A binder for this site on 4-diphosphocytidyl-2C-methyl-D-erythritol synthase from Marinoscillum faced a problem of mixed chemistry. The largely helical surface placed nonpolar side chains, which favor burial, beside charged ones, which are costly to strip of water.

Target sequence: MTNSKLDKPIVGGLLLAAGASSRLGQSKQLVEFDHQPLLRRTLQTLFHSHLNHTMTVLGARAQEHLAVIAHMATDTCINEAWEKGMGHSLKFGMLRLLEAQPALDGVLIAVCDQPFLTTAHIDGLLDQFAHSRHSIVASEYKGIQGVPAIFPQAHFGELMSIGDEAGARKVIAAHADQVILRHLEKGEVDLDTPEDLKHLRRKD

Starting minibinder, 71 residues: DEEELLEEIKEMIEELIAEVKERLEEIARKIGKNDEEARKIYERLMFILLILPIMLFRIEDEMDERRRRRQ

Backbone model:
């Protein structure tokens, strides 16, 4: 089931970027932080980590988003049924990722609307997963257990069974007493309001 | 018709998922007693619980495609 003899699990990244959210006349994926669209910035963060592979799920305004990341090291898939919800996009992306990389020990699920996510945090999750290969390793911020989170192979079926409008947090919540947590500084910050943008215009 | 058949297959898969989950709960008790055969069965059931939801997702996608063609 898992690759316990090689010391390093094989973990693929699944970046969920299919939603239609907009800020200031821009899709949320294209909102700039530190002079880069969030989508591109997040992919760079994942690329510099020890993830073995990345699948990016696009949907709403997919052609605009594809143009921003066309030169980057990620597989992409376009979920034309993105309107069904985040859970549908997660399941769609999981299927495409497993078809491309069938021997994964785990999947790291991420979103592009956490501007303070760092490569160091991703690598911290990967290190914790390497020591507890049968456990969900999730991020914690402001009392929330959420993404980015690594799901071991034993939970892939659970991910494929969530409702179309659910998210990865539903699976995390179902195992809350067994989940291994790593704090993500400012992980709760989201670009949903103009007030959030005011706070992010500073250097930090 | 074909759409009705897909609905029937979907329901059968949903029932199978429920049955496999029940069996998994039964087997989990035996793993706590260091039963190696129970552990092997558990692993096989977990693999089935990946495959059946994948099949369900593909069937639902086919049903949605058929609905779109009718509009």
């Amino acid at each position: 089931m898992t690759n316990s003899k090689l010391d390093k699990p094989i973990v693929g990244g699944l970046l969920l970027a299919a939603g239609a959210s907009s800020r200031l006349g821009q899709s949320k994926q294209l909102v700039e932080f530190d002079h880069q669209p969030l989508l591109r910035r997040t992919l760079q963060t994942l690329f510099h980590s020890h993830l073995n592979h990345t699948m990016t799920v696009l949907g709403a305004r997919a052609q605009e988003h594809l143009a921003v990341i066309a030169h980057m090291a990620t597989d992409t898939c376009i979920n034309e049924a993105w309107e069904k919800g985040m859970g549908h996009s997660l399941k769609f992306g999981m299927l495409r990722l497993l078809e491309a990389q069938p021997a994964l020990d785990g999947v790291l699920i991420a979103v592009c609307d956490q501007p303070f996510l760092t490569t160091a945090h991703i690598d911290g999750l990967l290190d914790q997963f390497a020591h507890s290969r049968h456990s969900i390793v999730a991020s914690e911020y402001k009392g929330i257990q959420g993404v980015p989170a690594i799901f071991p192979q034993a939970h892939f079926g659970e991910l494929m069974s969530i409702g179309d409008e659910a998210g990865a947090r539903k699976v995390i919540a179902a195992h809350a007493d067994q989940v291994i947590l790593r704090h993500l500084e400012k992980g709760e910050v989201d670009l949903d309001t103009p007030e959030d943008l005011k706070h992010l215009r500073r250097k930090d | 018709d074909e759409e009705e058949l897909l609905e029937e297959i979907k329901e059968m898969i949903e029932e199978l998922i429920a049955e496999v989950k029940e069996r998994l709960e039964e087997i989990a008790r035996k793993i706590g007693k260091n039963d190696e055969e129970a552990r092997k069965i558990y692993e096989r059931l977990m693999f089935i619980l990946l495959i059946l939801p994948i099949m369900l997702f593909r069937i639902e996608d086919e049903m949605d495609e058929r609905r779109r063609r009718r509009q």

All structures and binding outcomes were computed, and none was tested by experiment. In the starting model, the binder's second helix made the interface. Its Met46, Leu50, Pro53, Ile54 and Phe57 formed a nonpolar stripe, while Arg58 and Asp64 made salt bridges with target Glu99 and Lys84, respectively.

## Trial 1: Positions 36 and 53

Glu36→Pro/Pro53→Gly was a predicted winner for binding and became the running best. Position 36 had no stable target contact before or after. Gly53 only grazed target Met160, where proline had packed, and Phe57 lost that residue, but binder Met46 gained target Glu158 and Leu49 gained Gly157 and Glu158. Removing a proline may have let the helix settle differently, although neither mutation was tested alone.

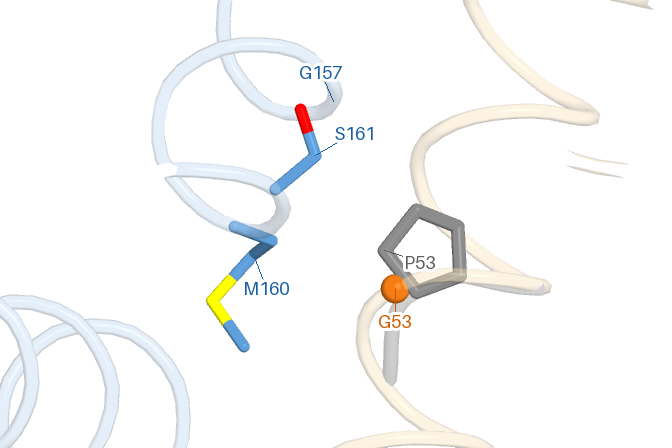
Pro53→Gly near target Gly157, Met160 and Ser161, with the old side chain gray, the new one orange and target residues blue. Throughout, dashed lines are the polar contacts of just the one model drawn; only those that persist from model to model count as bonds in the text.

## Trial 2: Positions 46 and 54

The Met46→Leu/Ile54→Met change sharply decreased predicted affinity. Met46 had rested on target Ala154 and Glu158, and Ile54 on target Leu95 and Met160. Both replacements were nonpolar, and with no reliable pose for the variant, the contacts did not explain the loss.

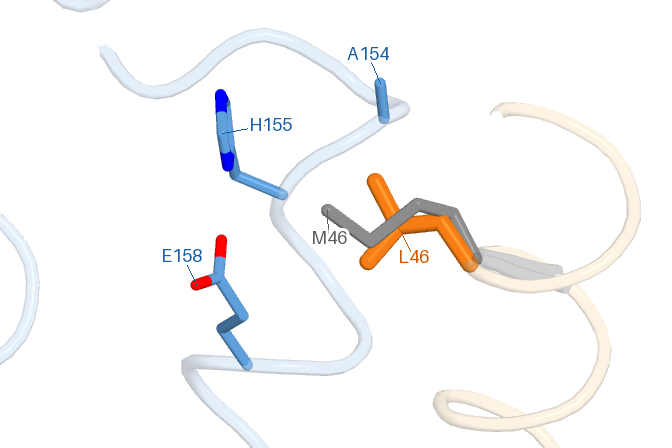
Met46→Leu overlaid on the earlier pose, near target Ala154, His155 and Glu158.

## Trial 3: Positions 49, 57 and 58

Leu49→Val/Phe57→Glu/Arg58→His was modelled as far looser than the running best and could not be placed with confidence. Phe57 had lain against target His88, Lys91, Phe92 and Leu95, where a carboxylate would probably be costly to bury. Histidine, shorter than arginine and mostly neutral, was also unlikely to preserve the salt bridge to target Glu99.

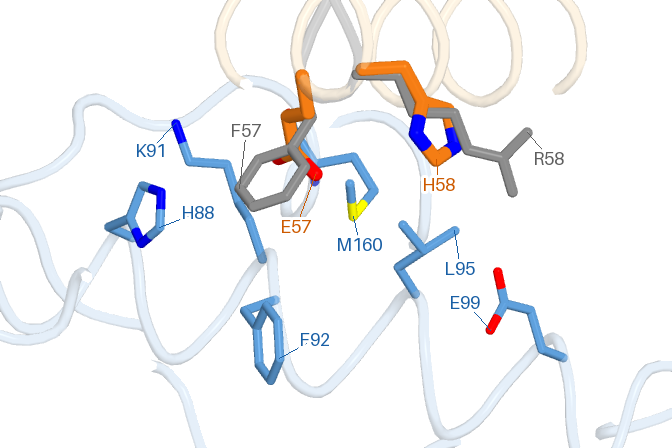
Phe57→Glu/Arg58→His overlaid on the earlier pose, near target His88, Phe92, Leu95 and Glu99.

## Trial 4: Positions 43 and 49

With Glu43→Leu/Leu49→His, binding was expected to stay about the same, and the pair was not retained. Position 43 remained off the interface, and His49 kept leucine's contacts with target Gly157 and Glu158. Other shifts may have cancelled out: binder Phe57 gained target Met160 as Leu50 lost it, Met46 lost target Glu158, and binder Glu60 approached the like-charged target Asp164.

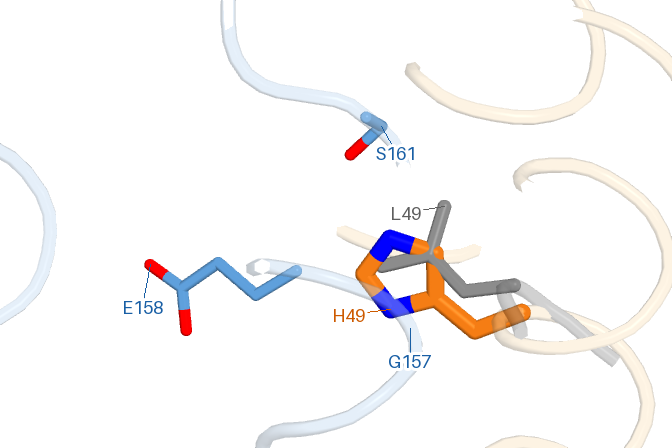
Leu49→His beside target Gly157, Glu158 and Ser161.

## Trial 5: Positions 53 and 58

Against the running best, Gly53→Phe/Arg58→Asn lost heavily on predicted affinity. No dependable pose emerged. A phenyl ring may have crowded target Met160, which glycine had only brushed, while asparagine lacked the charge to pair with target Glu99.

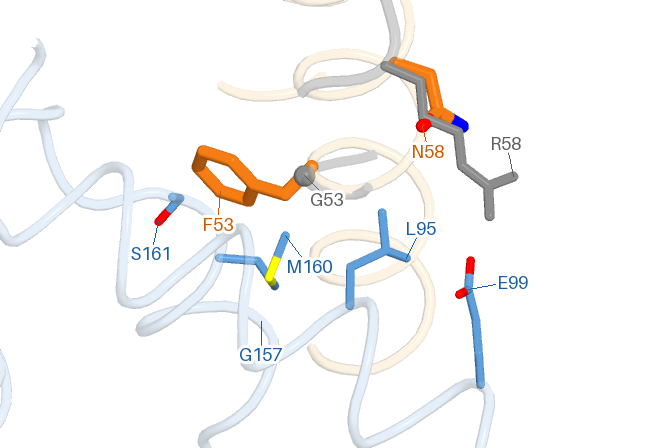
Gly53→Phe/Arg58→Asn overlaid on the earlier pose, near target Leu95, Glu99 and Met160.

## Trial 6: Positions 49 and 54

Leu49→Ala/Ile54→Ala was a predicted loser by a wide margin, and its placement was uncertain. Leu49 had covered target Gly157 and Glu158, and Ile54 had spanned target Leu95 and Met160. Methyl groups probably buried too little of these surfaces.

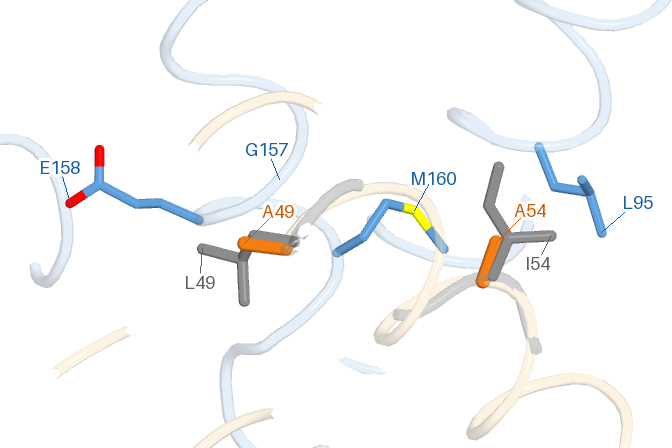
Leu49→Ala/Ile54→Ala overlaid on the earlier pose, near target Leu95, Gly157, Glu158 and Met160.

## Trial 7: Positions 49, 54 and 57

Within the binder, Leu49→Tyr/Ile54→Leu/Phe57→Trp greatly reduced computed affinity. The model found no convincing arrangement. Two larger rings and altered branching may have spoiled the fit along target Phe92, Leu95 and Gly157, but their effects could not be separated.

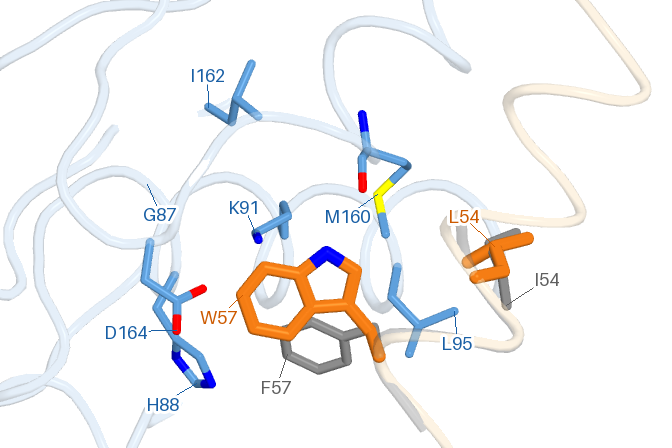
Ile54→Leu/Phe57→Trp overlaid on the earlier pose, near target His88, Lys91, Leu95 and Met160.

## Trial 8: Positions 57 and 58

Phe57→Trp/Arg58→Tyr was predicted to bind much more loosely than the running best. Trp57 kept target Lys91, Phe92 and Leu95 but lost His88. Tyr58 gave up target Leu95 and replaced the Glu99 salt bridge with a hydrogen bond, while binder Ile54 lost target Met160. Poorer packing and the missing charge pair plausibly both contributed.

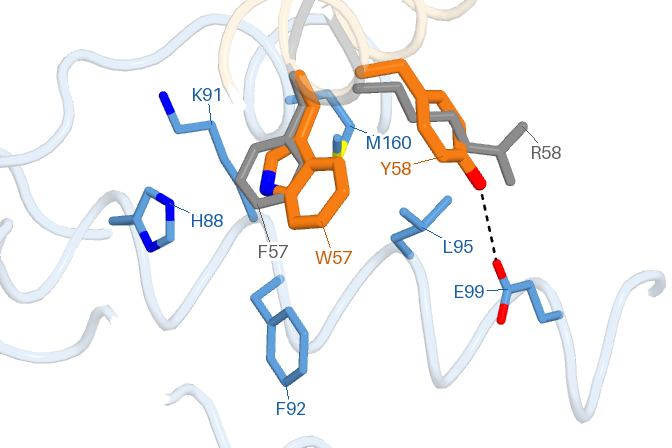
Phe57→Trp/Arg58→Tyr beside target His88, Phe92, Leu95 and Glu99.

## Trial 9: Positions 53 and 57

With Gly53→Trp/Phe57→Trp, binding was expected to be severely compromised. The variant had no trustworthy pose. Two indoles a helical turn apart were probably too bulky for the surface around target Met160 and Leu95.

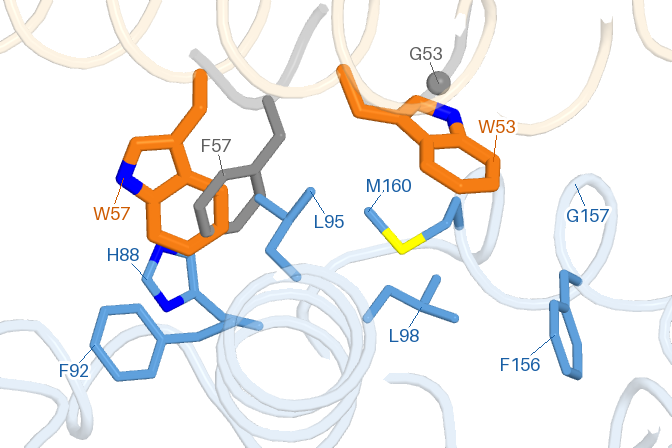
Gly53→Trp/Phe57→Trp with target His88, Phe92, Leu95 and Met160.

## Trial 10: Positions 50 and 58

Against the running best, Leu50→Phe/Arg58→Val fell far behind on modelled affinity. Phe50 retained target Phe156, Gly157 and Met160 and added Leu98, but Val58 held neither Leu95 nor Glu99. Binder Ile54 also lost target Met160, and binder Glu60 neared target Asp164. These costs apparently outweighed any benefit from the ring.

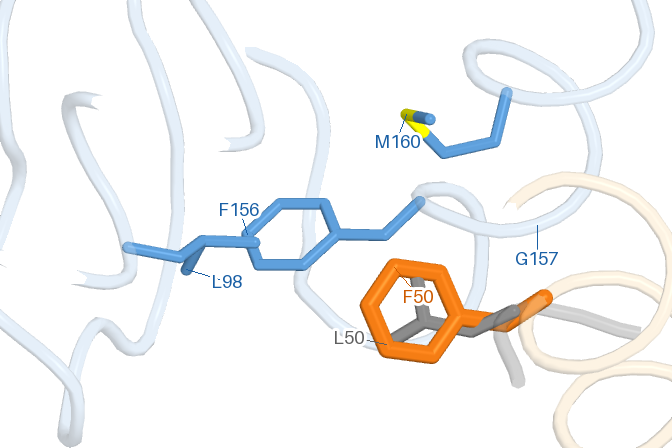
Leu50→Phe beside target Leu98, Phe156, Gly157 and Met160.

## Trial 11: Positions 53, 54 and 61

Gly53→Ala/Ile54→Met/Asp61→Leu was a computed winner, and all three mutations were carried forward. Ala53 packed against target Met160, Met54 reached Leu98 as well as Leu95 and Met160, and Leu61 met target Phe92 where aspartate had made no lasting contact. Binder Phe57 regained Met160, although Leu50 lost it and Leu49 lost target Glu158. Broader nonpolar coverage, perhaps aided by alanine's preference for helices, offered a likely explanation.

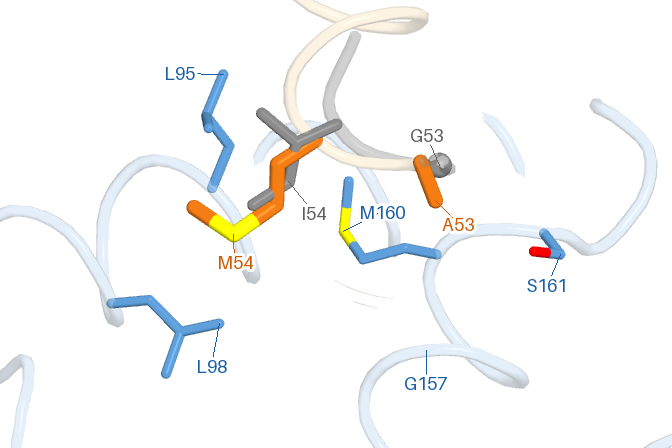
Gly53→Ala/Ile54→Met beside target Leu95, Leu98 and Met160.

## Trial 12: Positions 7 and 49

The Glu7→Ala/Leu49→Trp change increased predicted affinity and gave the new running best. Position 7, in the first helix, made no persistent target contact in either form. Trp49 kept target Gly157, added Glu158 and hydrogen-bonded to Ser161, while binder Met46 and Leu50 picked up target Ala154 and Leu98, respectively. An indole, with its flat face and NH donor, plausibly suited this partly polar patch, though a contribution from Ala7 was not excluded.

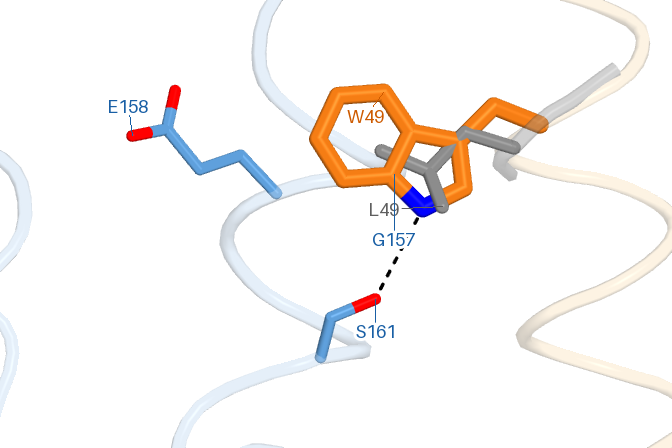
Leu49→Trp beside target Gly157, Glu158 and Ser161.

## Trial 13: Positions 46 and 64

Met46→Asp/Asp64→Asn was modelled as looser than the running best. Asp46 merely skimmed target Gln153 and Ala154, whereas methionine had packed against Ala154. Neutral Asn64 reduced the salt bridge with target Lys84 to a faint contact. Either loss could have caused the decline.

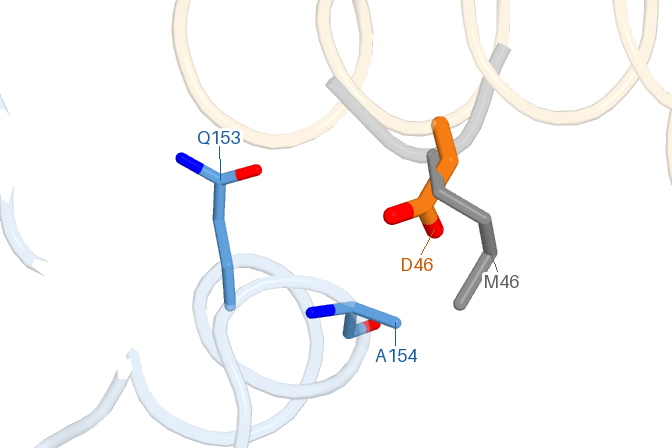
Met46→Asp beside target Gln153 and Ala154.

## Trial 14: Positions 50 and 61

With Leu50→Phe/Leu61→Thr, binding was expected to suffer greatly. Phe50 held target Leu98 and Phe156 but lost Gly157, and the smaller, more polar Thr61 let go of target Phe92. Both Phe50 variants had thus fared badly, but each also removed a contact through its other mutation, leaving the ring's role uncertain.

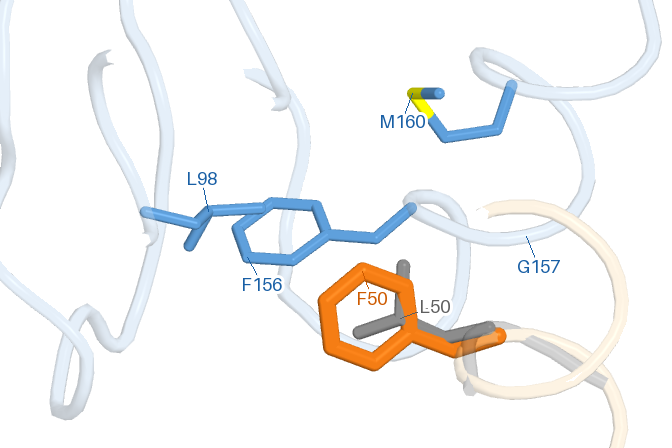
Leu50→Phe with target Leu98, Phe156, Gly157 and Met160.

## Trial 15: Positions 46, 47 and 50

Against the running best, Met46→Gln/Phe47→Tyr/Leu50→Met roughly tied on predicted affinity and was not adopted. Gln46 maintained the contact with target Ala154, and Tyr47 settled against target Gln153, which phenylalanine had scarcely reached. Met50 kept only target Phe156, so the gain and losses may have balanced.

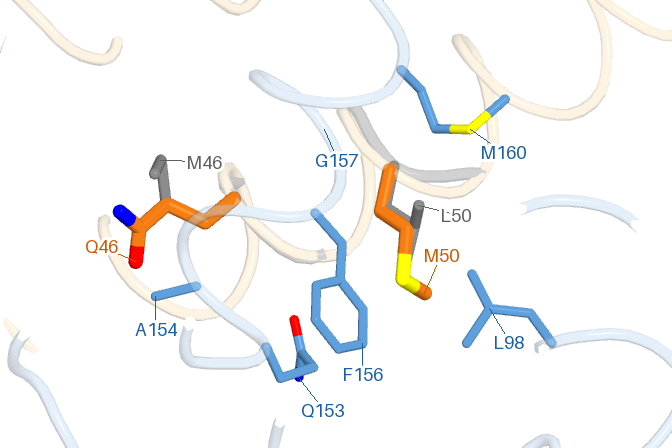
Met46→Gln/Leu50→Met beside target Leu98, Gln153, Ala154 and Phe156.

## Trial 16: Positions 46 and 54

Met46→Val/Met54→Leu was about neutral for predicted binding, leaving the running best unchanged. Val46 still touched target Ala154, and Leu54 preserved contacts with target Leu95, Leu98 and Met160. Both positions appeared to tolerate some nonpolar exchange in this background, in contrast to trial 2.

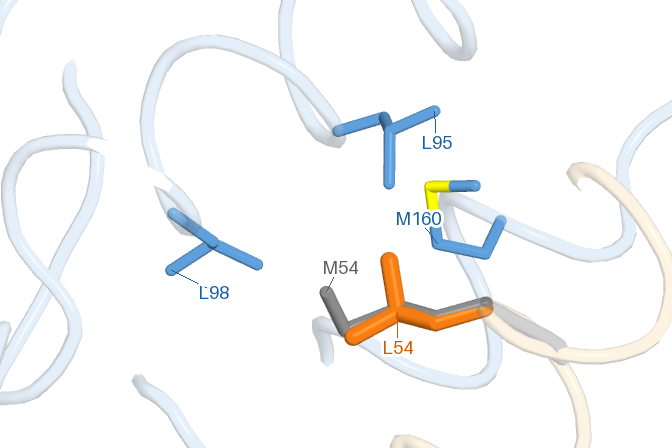
Met54→Leu beside target Leu95, Leu98 and Met160.

## Trial 17: Positions 50 and 58

Within the binder, Leu50→Glu/Arg58→Leu steeply lowered computed affinity. Glu50 retained only target Phe156, placing a charge against a nonpolar surface. Leu58 still met target Leu95 but could not pair with Glu99, and binder Met54 lost Leu95. Mismatched chemistry at both positions was the probable cause.

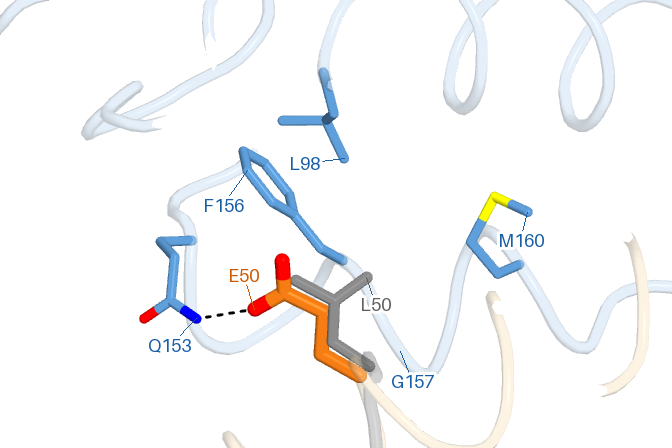
Leu50→Glu beside target Leu98, Gln153, Phe156 and Gly157.

## The final design and the target's preferences

The overall best came from trial 12. It carried Glu7→Ala/Glu36→Pro/Leu49→Trp/Pro53→Ala/Ile54→Met/Asp61→Leu, had a confidently modelled interface and was predicted to bind far better than the start.

Final sequence: DEEELLAEIKEMIEELIAEVKERLEEIARKIGKNDPEARKIYERLMFIWLILAMMLFRIELEMDERRRRRQ

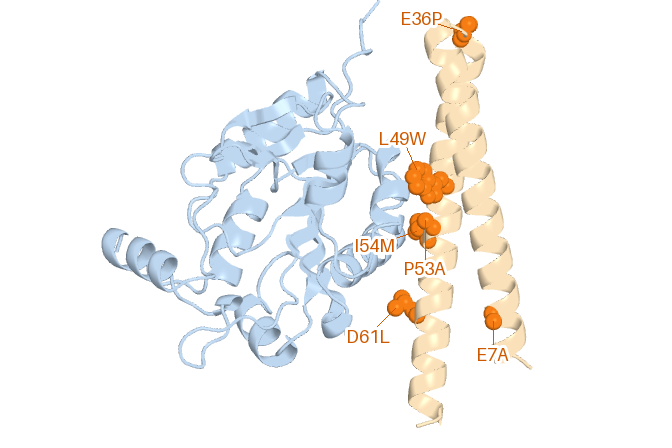
The final complex, with the target pale blue, the binder pale orange and side chains differing from the start as orange spheres.

The predictions favored one helix with a continuous nonpolar face: Leu50 on target Leu98, Phe156 and Gly157; a small Ala53 on Met160; methionine or leucine at 54 across Leu95, Leu98 and Met160; Phe57 against His88, Lys91, Phe92 and Met160; and Leu61 on Phe92. Polar interactions bordered this face, with Trp49 hydrogen-bonding to target Ser161, and Arg58 and Asp64 pairing with target Glu99 and Lys84. Binder position 46 accepted methionine, valine or glutamine.

The predictions disfavored variants with aromatics at 50 or 53, tryptophan at 57, acids at 46, 50 or 57, alanines at both 49 and 54, threonine at 61, or the loss of either salt bridge. Because mutations always came in groups, these single-position preferences remained inferences.